A phosphatase surface can be an awkward thing to grip. The patch considered here, on a Ser/Thr phosphatase family protein from Bacteroidota, crowds lysines and arginines together with acidic side chains, broad tryptophans and a few prolines. A binder must pair its charges with opposite ones, find cover for its greasy side chains, and avoid stranding polar groups without a partner. Which of these demands matters most, and where?

The binder is a 74-residue protein with three helices. Each mutant was built on the running best, the strongest design so far by prediction, and replaced it only if predicted to be better. The structures and the effects on binding all come from a computer model: sensible guesses, perhaps, but not measurements.

Target sequence: MTKRFSTFLLCLGLGICINTHAQSQSFLILGDIHYDLLENHDMEWLQKKPDDLRQVTTEYTQFTKKNWPAFSKQLRNRVKTYKPEIKAILQLGDISEGLAGSEQKAEQMAQSVVKAVDAVAMSIPWIITKGNHDITGPGAQEAFIKYYIPMFQKQLDRTDIASANYAHQIGENLFVCFDPWEKKIDVLELLEKNLKSSNAKYKFVMLHEPVIPINERCWHVFRKDPEKRKRLLEIIARNKAIVLAAHMHLFSIVKRETQYGPIIQLMCNSVVKDLKRTTTNKVLTRFGSNLAKECPNWQPTSMEERIKWLDEETPYISYFKQQDLPGYGILTTDCSKGEIYFEYYAAMGDKPYERICISDLLK

Starting binder sequence: MSFYTKSDLEEARQQAEMLKNGKSQNLYEQLSALYEPLSDPDSPEYEAFRKYLRGGEEALEALIEVIEEAIEEA

Folding the sequences together gives this model.
């Protein structure tokens, strides 16, 4: 009588049917990490770039050296103690610093990141997406393919992961890592395929750059291709996916209305750069083009463009909260109650700075 | 076969011109802004970008020329 093996496999793939009323699960969310060691840079190359040399030597190499051990310990503690159980770490790109300066140093940098992730020694996987620092500099994209793609495969016990575009399901939760920079395929067709690959009750799009601009630099995906961005927002809204993003080094929650339903974007800051800062003097609850005025000298785009983009968004923003507060997030889903909670923790704290019911906000 | 859109190539040209003219304030952000539109490592445009990363200003002019030729073909 072997006819019930398909039920067991269906239960794993259709966990919605068997475990929906019994299971509540959590996920710890990390923004930018910028893991950096001084020995991972070609110093002869870097010395020709004095502003970048100063940044490397005074910022992330120092943050990594001083803070990574304490950060790793707190991750293990949260995973061990938090209820409902944390099932994965969701890392939103820029796990590495970049600008290694040579192909050899780029490989060494990628290997040091893989080793650092492994050394945290948790029994739960990391689900990781691509950030811009992970591929910046000579040899960095090649090193990403050679060392990070195999890390994703190992973390998830999946040999079929071949790029930074992949989907992974845990219980009733589908996580879609999205690399919008892939050029060999229609990335939006792939995103939609991944979102439709499961009947999971809760769906999340993980990417590094935001889909909704929320600060003075904007820097949202497809910002200069309005038709492609319109298609992106439609795919997210029609699939009822929640966006998890980073890059801007901010805590941010934004709700953007579309004709296909609202989109919520949750943004986590880096905690590694300042493990102790638990307060901020700045809380923004008003979205608008005034945001662009905070960085008039930003070079890759003009202030005029950023004002235009923020003005175009403003009629659709129905909730906005933002702070320059280092920290981490915890996402909790309860399939039996149909609930999603997001908590943001300041610094390495264990009391939430913010707790919001995302499922109520989506109504 | 790797093909960029005209929009990708126009953005890459703009960012390369900003680097050439010395207007960039932060190399990490500027290189990311250039990488995003030119991200296919098999493309001749990416090979020109790789040479710029290693060779400096002379290679930057060559990168701009390769991008401009690709725009004309798009």
């Amino acid at each position: 009588m072997t006819k019930r093996f398909s039920t067991f496999l269906l239960c794993l793939g259709l966990g919605i049917c068997i475990n929906t009323h019994a299971q509540s699960q959590s996920f710890l969310i990390l923004g930018d990490i910028h893991y950096d060691l001084l020995e991972n840079h070609d110093m002869e190359w870097l010395q020709k770039k004095p502003d970048d040399l100063r940044q490397v030597t005074t910022e992330y190499t120092q943050f990594t050296k001083k803070n990574w051990p304490a950060f790793s310990k707190q991750l293990r503690n949260r995973v061990k103690t938090y209820k409902p159980e944390i099932k994965a770490i969701l890392q939103l790109g820029d796990i590495s610093e970049g600008l290694a300066g040579s192909e050899q140093k780029a490989e060494q940098m990628a290997q040091s990141v893989v080793k650092a992730v492994d050394a945290v020694a948790m029994s739960i996987p990391w689900i990781i997406t691509k950030g811009n620092h992970d591929i910046t500099g000579p040899g960095a994209q090649e090193a990403f393919i050679k060392y990070y793609i195999p890390m994703f495969q190992k973390q998830l016990d999946r040999t079929d992961i071949a790029s930074a575009n992949y989907a992974h399901q845990i219980g009733e939760n589908l996580f879609v890592c999205f690399d919008p920079w892939e050029k060999k395929i229609d990335v939006l067709e792939l995103l939609e395929k991944n979102l439709k690959s499961s009947n999971a009750k809760y769906k999340f799009v993980m990417l590094h750059e935001p889909v909704i601009p929320i600060n003075e630099r904007c820097w949202h995906v497809f910002r200069k291709d309005p038709e492609k961005r319109k298609r992106l927002l439609e795919i997210i809204a029609r699939n009822k996916a929640i966006v998890l993003a980073a890059h801007m080094h901010l805590f941010s929650i934004v709700k953007r209305e579309t004709q296909y339903g609202p989109i919520i974007q949750l943004m986590c800051n880096s905690v590694v750069k300042d493990l102790k800062r638990t307060t901020t003097n700045k809380v923004l609850t008003r979205f608008g083009s005034n945001l662009a005025k905070e960085c008039p000298n930003w070079q890759p785009t003009s202030m005029e463009e950023r004002i235009k983009w923020l003005d175009e968004e403003t009629p659709y923003i129905s909730y906005f909260k933002q702070q320059d507060l280092p920290g981490y997030g915890i996402l909790t889903t309860d399939c039996s109650k149909g609930e999603i909670y997001f908590e943001y923790y300041a610094a390495m704290g264990d009391k939430p700075y913010e707790r919001i019911c995302i499922s109520d906000l989506l109504k | 076969m790797s093909f960029y859109t005209k929009s990708d190539l126009e953005e890459a040209r703009q960012q390369a011109e900003m680097l050439k003219n010395g207007k960039s304030q932060n190399l990490y952000e500027q290189l990311s802004a250039l990488y995003e539109p030119l991200s296919d490592p098999d493309s001749p445009e990416y090979e020109a970008f790789r040479k710029y990363l290693r060779g400096g200003e002379e290679a930057l002019e060559a990168l701009i020329e390769v991008i401009e030729e690709a725009i004309e073909e798009a």

The first mutant carried E29D and E36I, both on the binder's second helix, and was predicted to be harmful. In the starting design, E29 formed a salt bridge with the target's R217 and lay against its W298. E36 rested on the target's W181 and paired with R223, though it also sat near E209, which has the same charge. The model could not place the mutant with confidence, so its new contacts can't be read. One possible cost is that I36 offered neither a charge nor a hydrogen bond in this polar spot, but E29D may have contributed too. The starting design remained the running best.

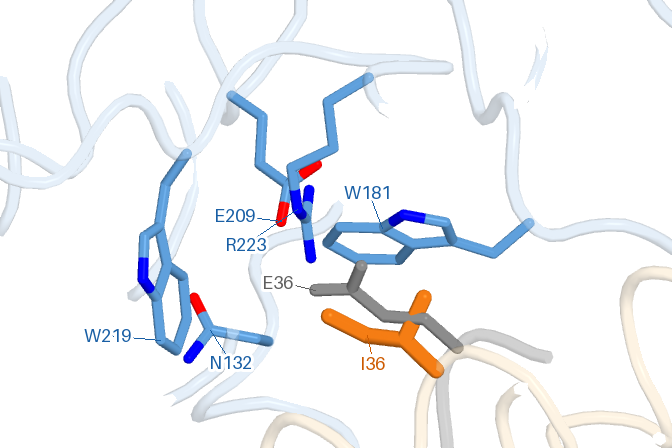
Close-up of E36I, with the old side chain in gray, the new one in orange, and target residues including W181, E209 and R223 in blue. Here and below, any dashes link polar atoms that lie close in one sampled model; the text goes by what most predictions agree on, which may be fewer bonds.

The next mutant paired Y28F on helix 2 with L53A on helix 3, and was predicted to be very harmful. Y28 had hydrogen-bonded to the target's E97 and to the backbone of G98, while its ring touched L99 and H133. L53 had covered the target's P138. Again no reliable placement emerged. The changes removed a hydroxyl and some greasy bulk, either of which could plausibly hurt, and the two can't be separated. The running best was unchanged.

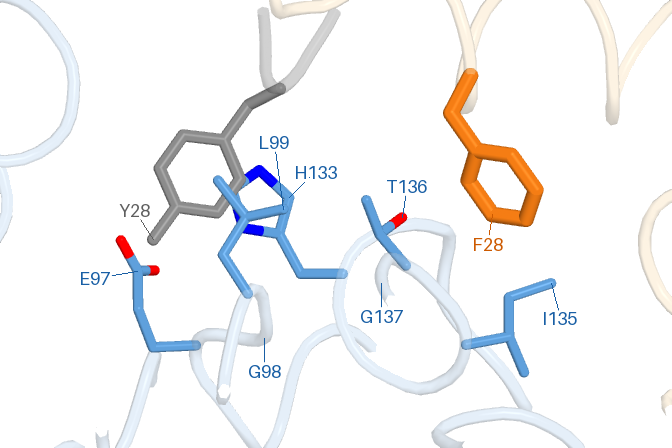
Close-up of Y28F, laid onto the earlier design's pose, with target residues including E97, G98, L99 and H133.

Y4I, in the loop before helix 1, came together with P37A, near the end of helix 2. The pair was predicted to be helpful and became the new running best. Both Y4 and I4 lay against the target's K183, and position 37 only grazed that lysine before and after. The clearer difference was next door: the binder's F3 now touched K183 and I185 and formed a backbone-to-backbone hydrogen bond with K183. That better-seated neighbor may explain the gain, though not which change produced it.

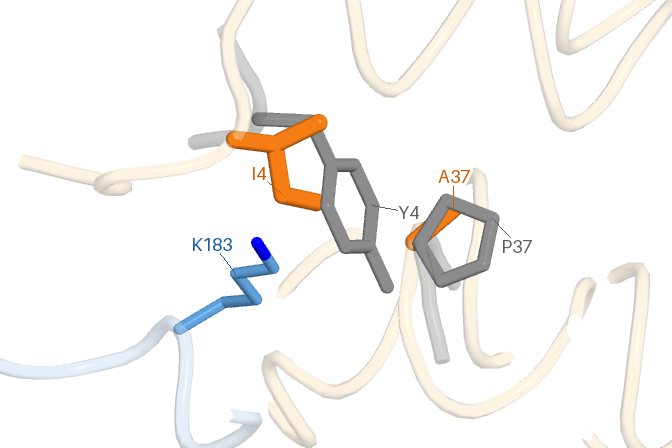
Close-up of Y4I and P37A beside the target's K183.

Q30K, a single change on helix 2, was predicted to be harmful, so it was not kept. Q30 had sat at the edge of the target's P300, and K30 did little more, brushing Q299 and P300. Elsewhere, the binder's S39 lost its hydrogen bond to the backbone of W181. The new positive charge found no partner on the target, which may be part of the cost.

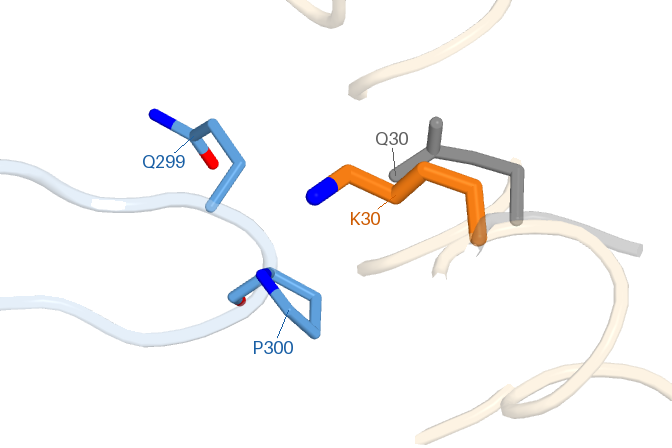
Close-up of Q30K, with the target's Q299 and P300.

D40W, in the loop after helix 2, was also tested alone and was predicted to be harmful. D40 had lain against two target lysines, K183 and K184. W40 still covered K184, but the nearby binder residue D42 lost its salt bridge with that lysine. Giving up a negative charge beside two positive ones is a likely reason. The running best stood.

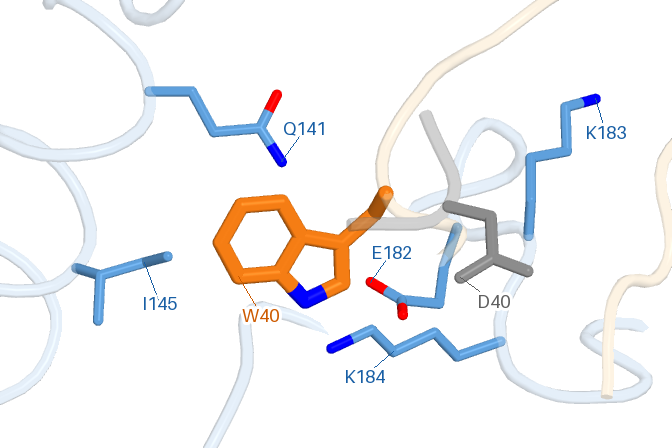
Close-up of D40W, with target residues including K183 and K184.

S32N and E36L, both on helix 2, made a mutant predicted to be very harmful. S32 had hydrogen-bonded to the target's N132 and T136; N32 touched N132 but formed neither bond. L36 kept its contact with W181, yet the backbone hydrogen bond from position 36 to K183 disappeared. The binder's Y35 and S39 lost hydrogen bonds as well. The shared loss of polar contacts probably mattered, but the two changes can't be ranked. The running best was kept.

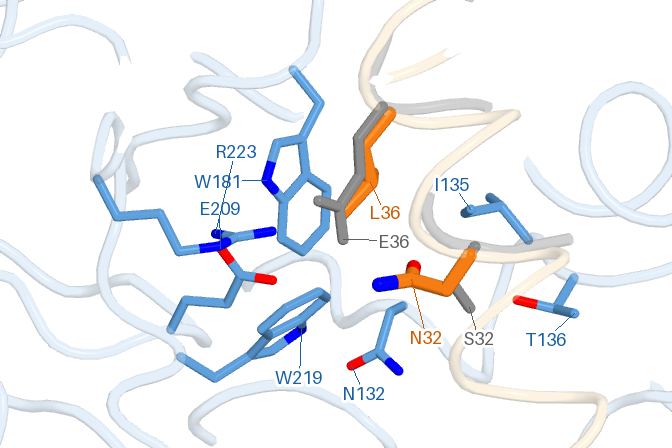
Close-up of E36L and S32N, with target residues including N132, T136, W181 and E209.

E36K was next combined with S39G, in the loop just after helix 2, and the mutant was predicted to be harmless, no better and no worse than the running best, which therefore stayed. K36 still lay against W181 and now formed a salt bridge with the target's E209, the residue whose like charge E36 had faced. G39, however, lost the hydrogen bonds that S39 had made to W181 and K183. Gains and losses may simply have balanced.

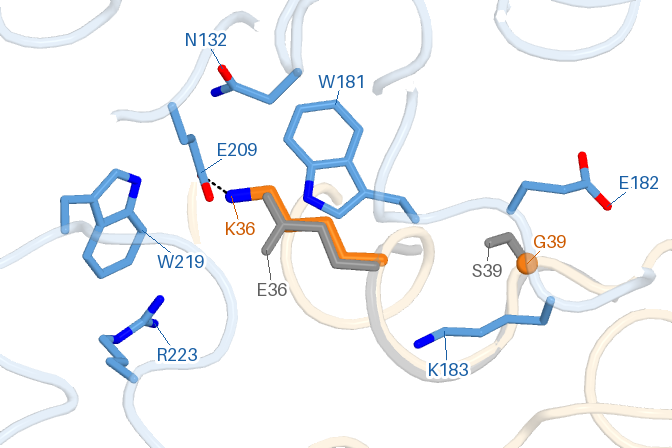
Close-up of E36K and S39G, with target residues including W181, K183 and E209.

E11A, alone on helix 1, was predicted to be harmful. E11 had formed a salt bridge with the target's K224 and lain along its side chain. A11 barely reached that lysine. Here the inference is fairly direct: an opposite charge was removed and nothing took its place. The change was dropped.

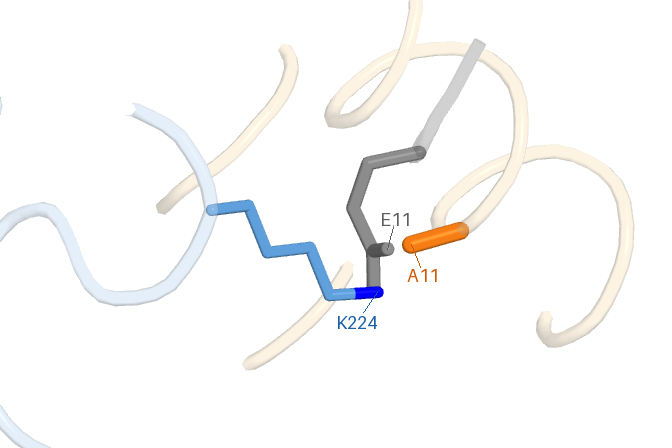
Close-up of E11A, with the target's K224.

S32L on helix 2 and D40E in the following loop were predicted, as a pair, to be very harmful, and the running best remained. S32 had again been bonded to N132 and T136, and D40 had been resting on K183 and K184. The model gave no trustworthy placement for the mutant. E40 kept the negative charge, whereas L32 could not hydrogen-bond through its side chain, so S32L is the likelier culprit, though this is unproven.

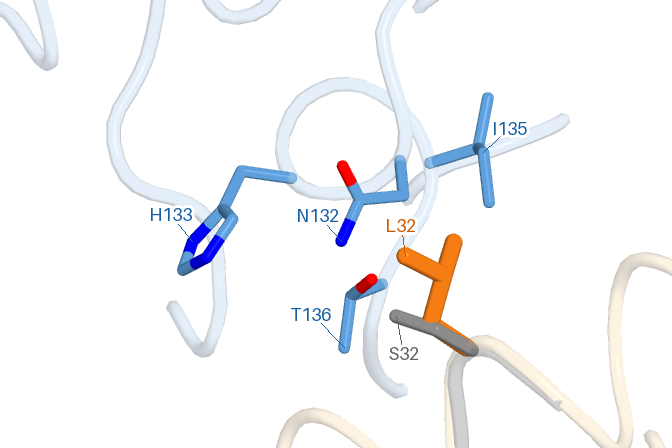
Close-up of S32L, laid onto the earlier design's pose, with the target's N132, H133, I135 and T136.

A33L, a single change on helix 2, was predicted to be helpful and became the running best. A33 had made no lasting contact with the target. L33 reached both W219 and P300, and the binder's E29 also came to rest on W219. A larger greasy side chain probably suited this aromatic and proline surface.

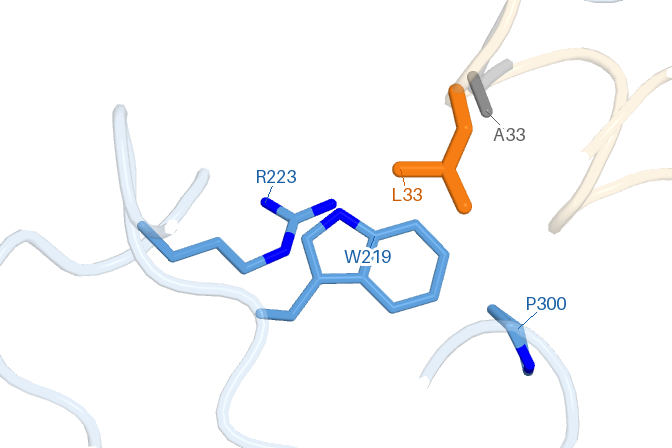
Close-up of A33L, with the target's W219, R223 and P300.

M1K and I4L, both in the opening loop, were predicted to be very harmful together. M1 had skimmed K183 and K184, while K1 made no lasting contact. L4 still lay against K183, but F3 lost its backbone hydrogen bond to K183 and its contacts with I185 and D186. Placing a positive charge near two lysines may have disturbed the loop, though I4L could share the blame. The running best was untouched.

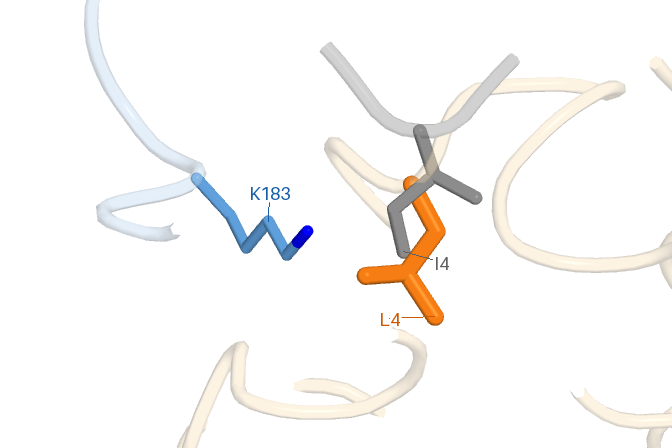
Close-up of I4L beside the target's K183.

S7V on helix 1 and G55E on helix 3 were predicted to be helpful, and the pair became the running best. S7 had hydrogen-bonded to the backbone of the target's K224; V7 gave that up and lay against K224 and D225 instead. Position 55 touched nothing on the target before or after. Valine's extra greasy surface may have more than repaid the lost bond, but a contribution from G55E can't be excluded.

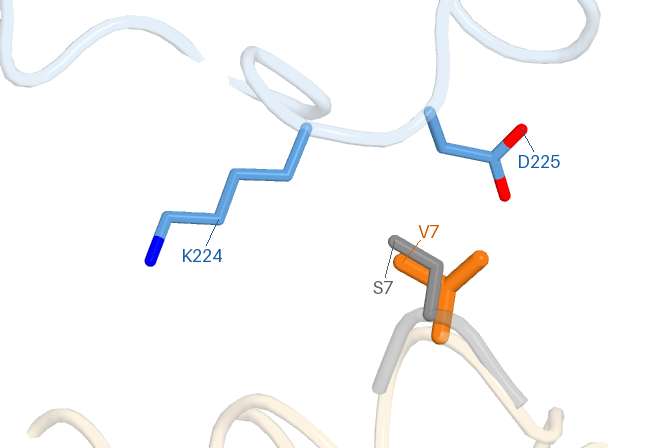
Close-up of S7V, with the target's K224 and D225.

Q14E on helix 1 and E36Q on helix 2 were predicted to be harmless as a pair, leaving the running best in place. Q14 had hydrogen-bonded to K224 and to the backbone of P300; E14 exchanged both for a salt bridge with K224. Q36 stayed on W181 and hydrogen-bonded to E209, removing a clash of like charges. These trades may roughly have cancelled.

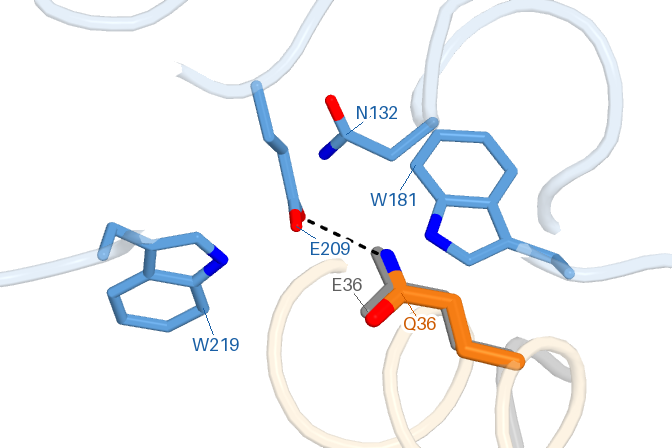
Close-up of E36Q, with the target's N132, W181, E209 and W219.

K23E, in the loop after helix 1, and A37R, on helix 2, were predicted to be harmful together. K23 had only brushed the target's Q299, and E23 lost even that. A37 had barely met K183, while R37 ended up near R223, where two positive charges would repel. That repulsion is a plausible cause, but not an isolated one. The mutant was set aside.

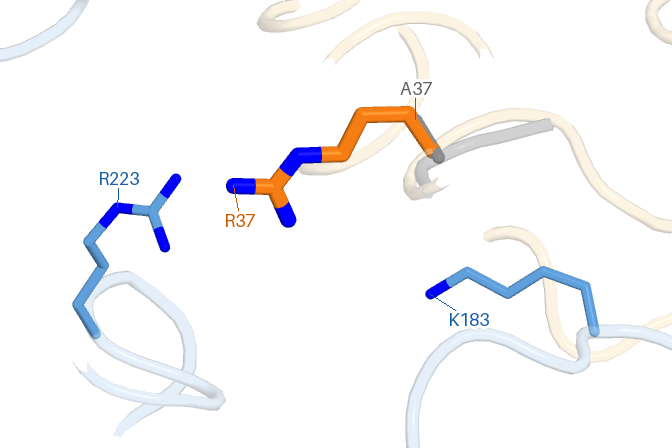
Close-up of A37R, with the target's K183 and R223.

N26K, in the loop leading into helix 2, and E36M, on that helix, were predicted to be very harmful as a pair. N26 had skimmed the target's D51, D52 and Q55, and E36 had rested on W181 near E209. With no dependable placement for the mutant, the contacts don't explain the result. M36 did lack the charge or hydrogen-bonding side chain that K36 and Q36 had offered. The running best held.

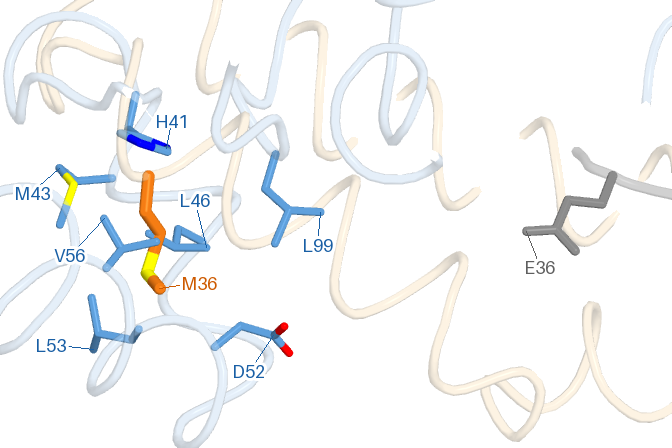
Close-up of E36M, laid onto the earlier design's pose, with target residues including H41, M43, D52 and L99.

The overall best was therefore the mutant that added S7V and G55E to Y4I, P37A and A33L. It was predicted to be a far better binder than the starting design.

Final binder sequence: MSFITKVDLEEARQQAEMLKNGKSQNLYEQLSLLYEALSDPDSPEYEAFRKYLREGEEALEALIEVIEEAIEEA

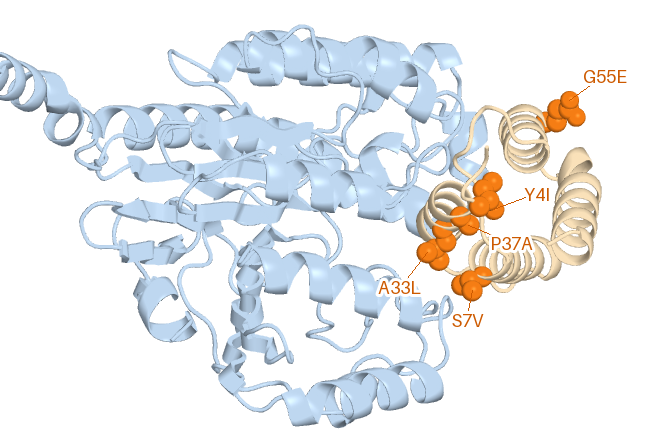
The whole final complex, with the target in pale blue, the binder in pale orange, and the side chains that differ from the start as orange spheres.

What does this target want from a binder? The predictions favor negative charge facing its lysines. E11 against K224 is the clearest case, since removing it alone was harmful. D40 beside K183 and K184 also looks worth keeping, and D8 and D42 form salt bridges with the same two lysines. They favor a sizeable greasy side chain at position 33, over W219 and P300, and probably valine at 7, though that change came with G55E.

At position 32, a small hydroxyl side chain fits N132 and T136; both replacements failed, each alongside another change. Position 36 seems to need a polar side chain between W181 and E209: lysine and glutamine were tolerated, while isoleucine, leucine and methionine all appeared in harmful pairs. Y28 and L53 are best left alone until tested separately, and so is I4, which helps hold the opening loop on K183.

The main things to avoid are positive charges without a partner, as with Q30K, and probably those set near the target's own, as K1 and R37 were. Greasy replacements where the binder makes polar contacts look risky too. A larger side chain seems to pay when it finds a greasy surface to cover, not merely because it is larger.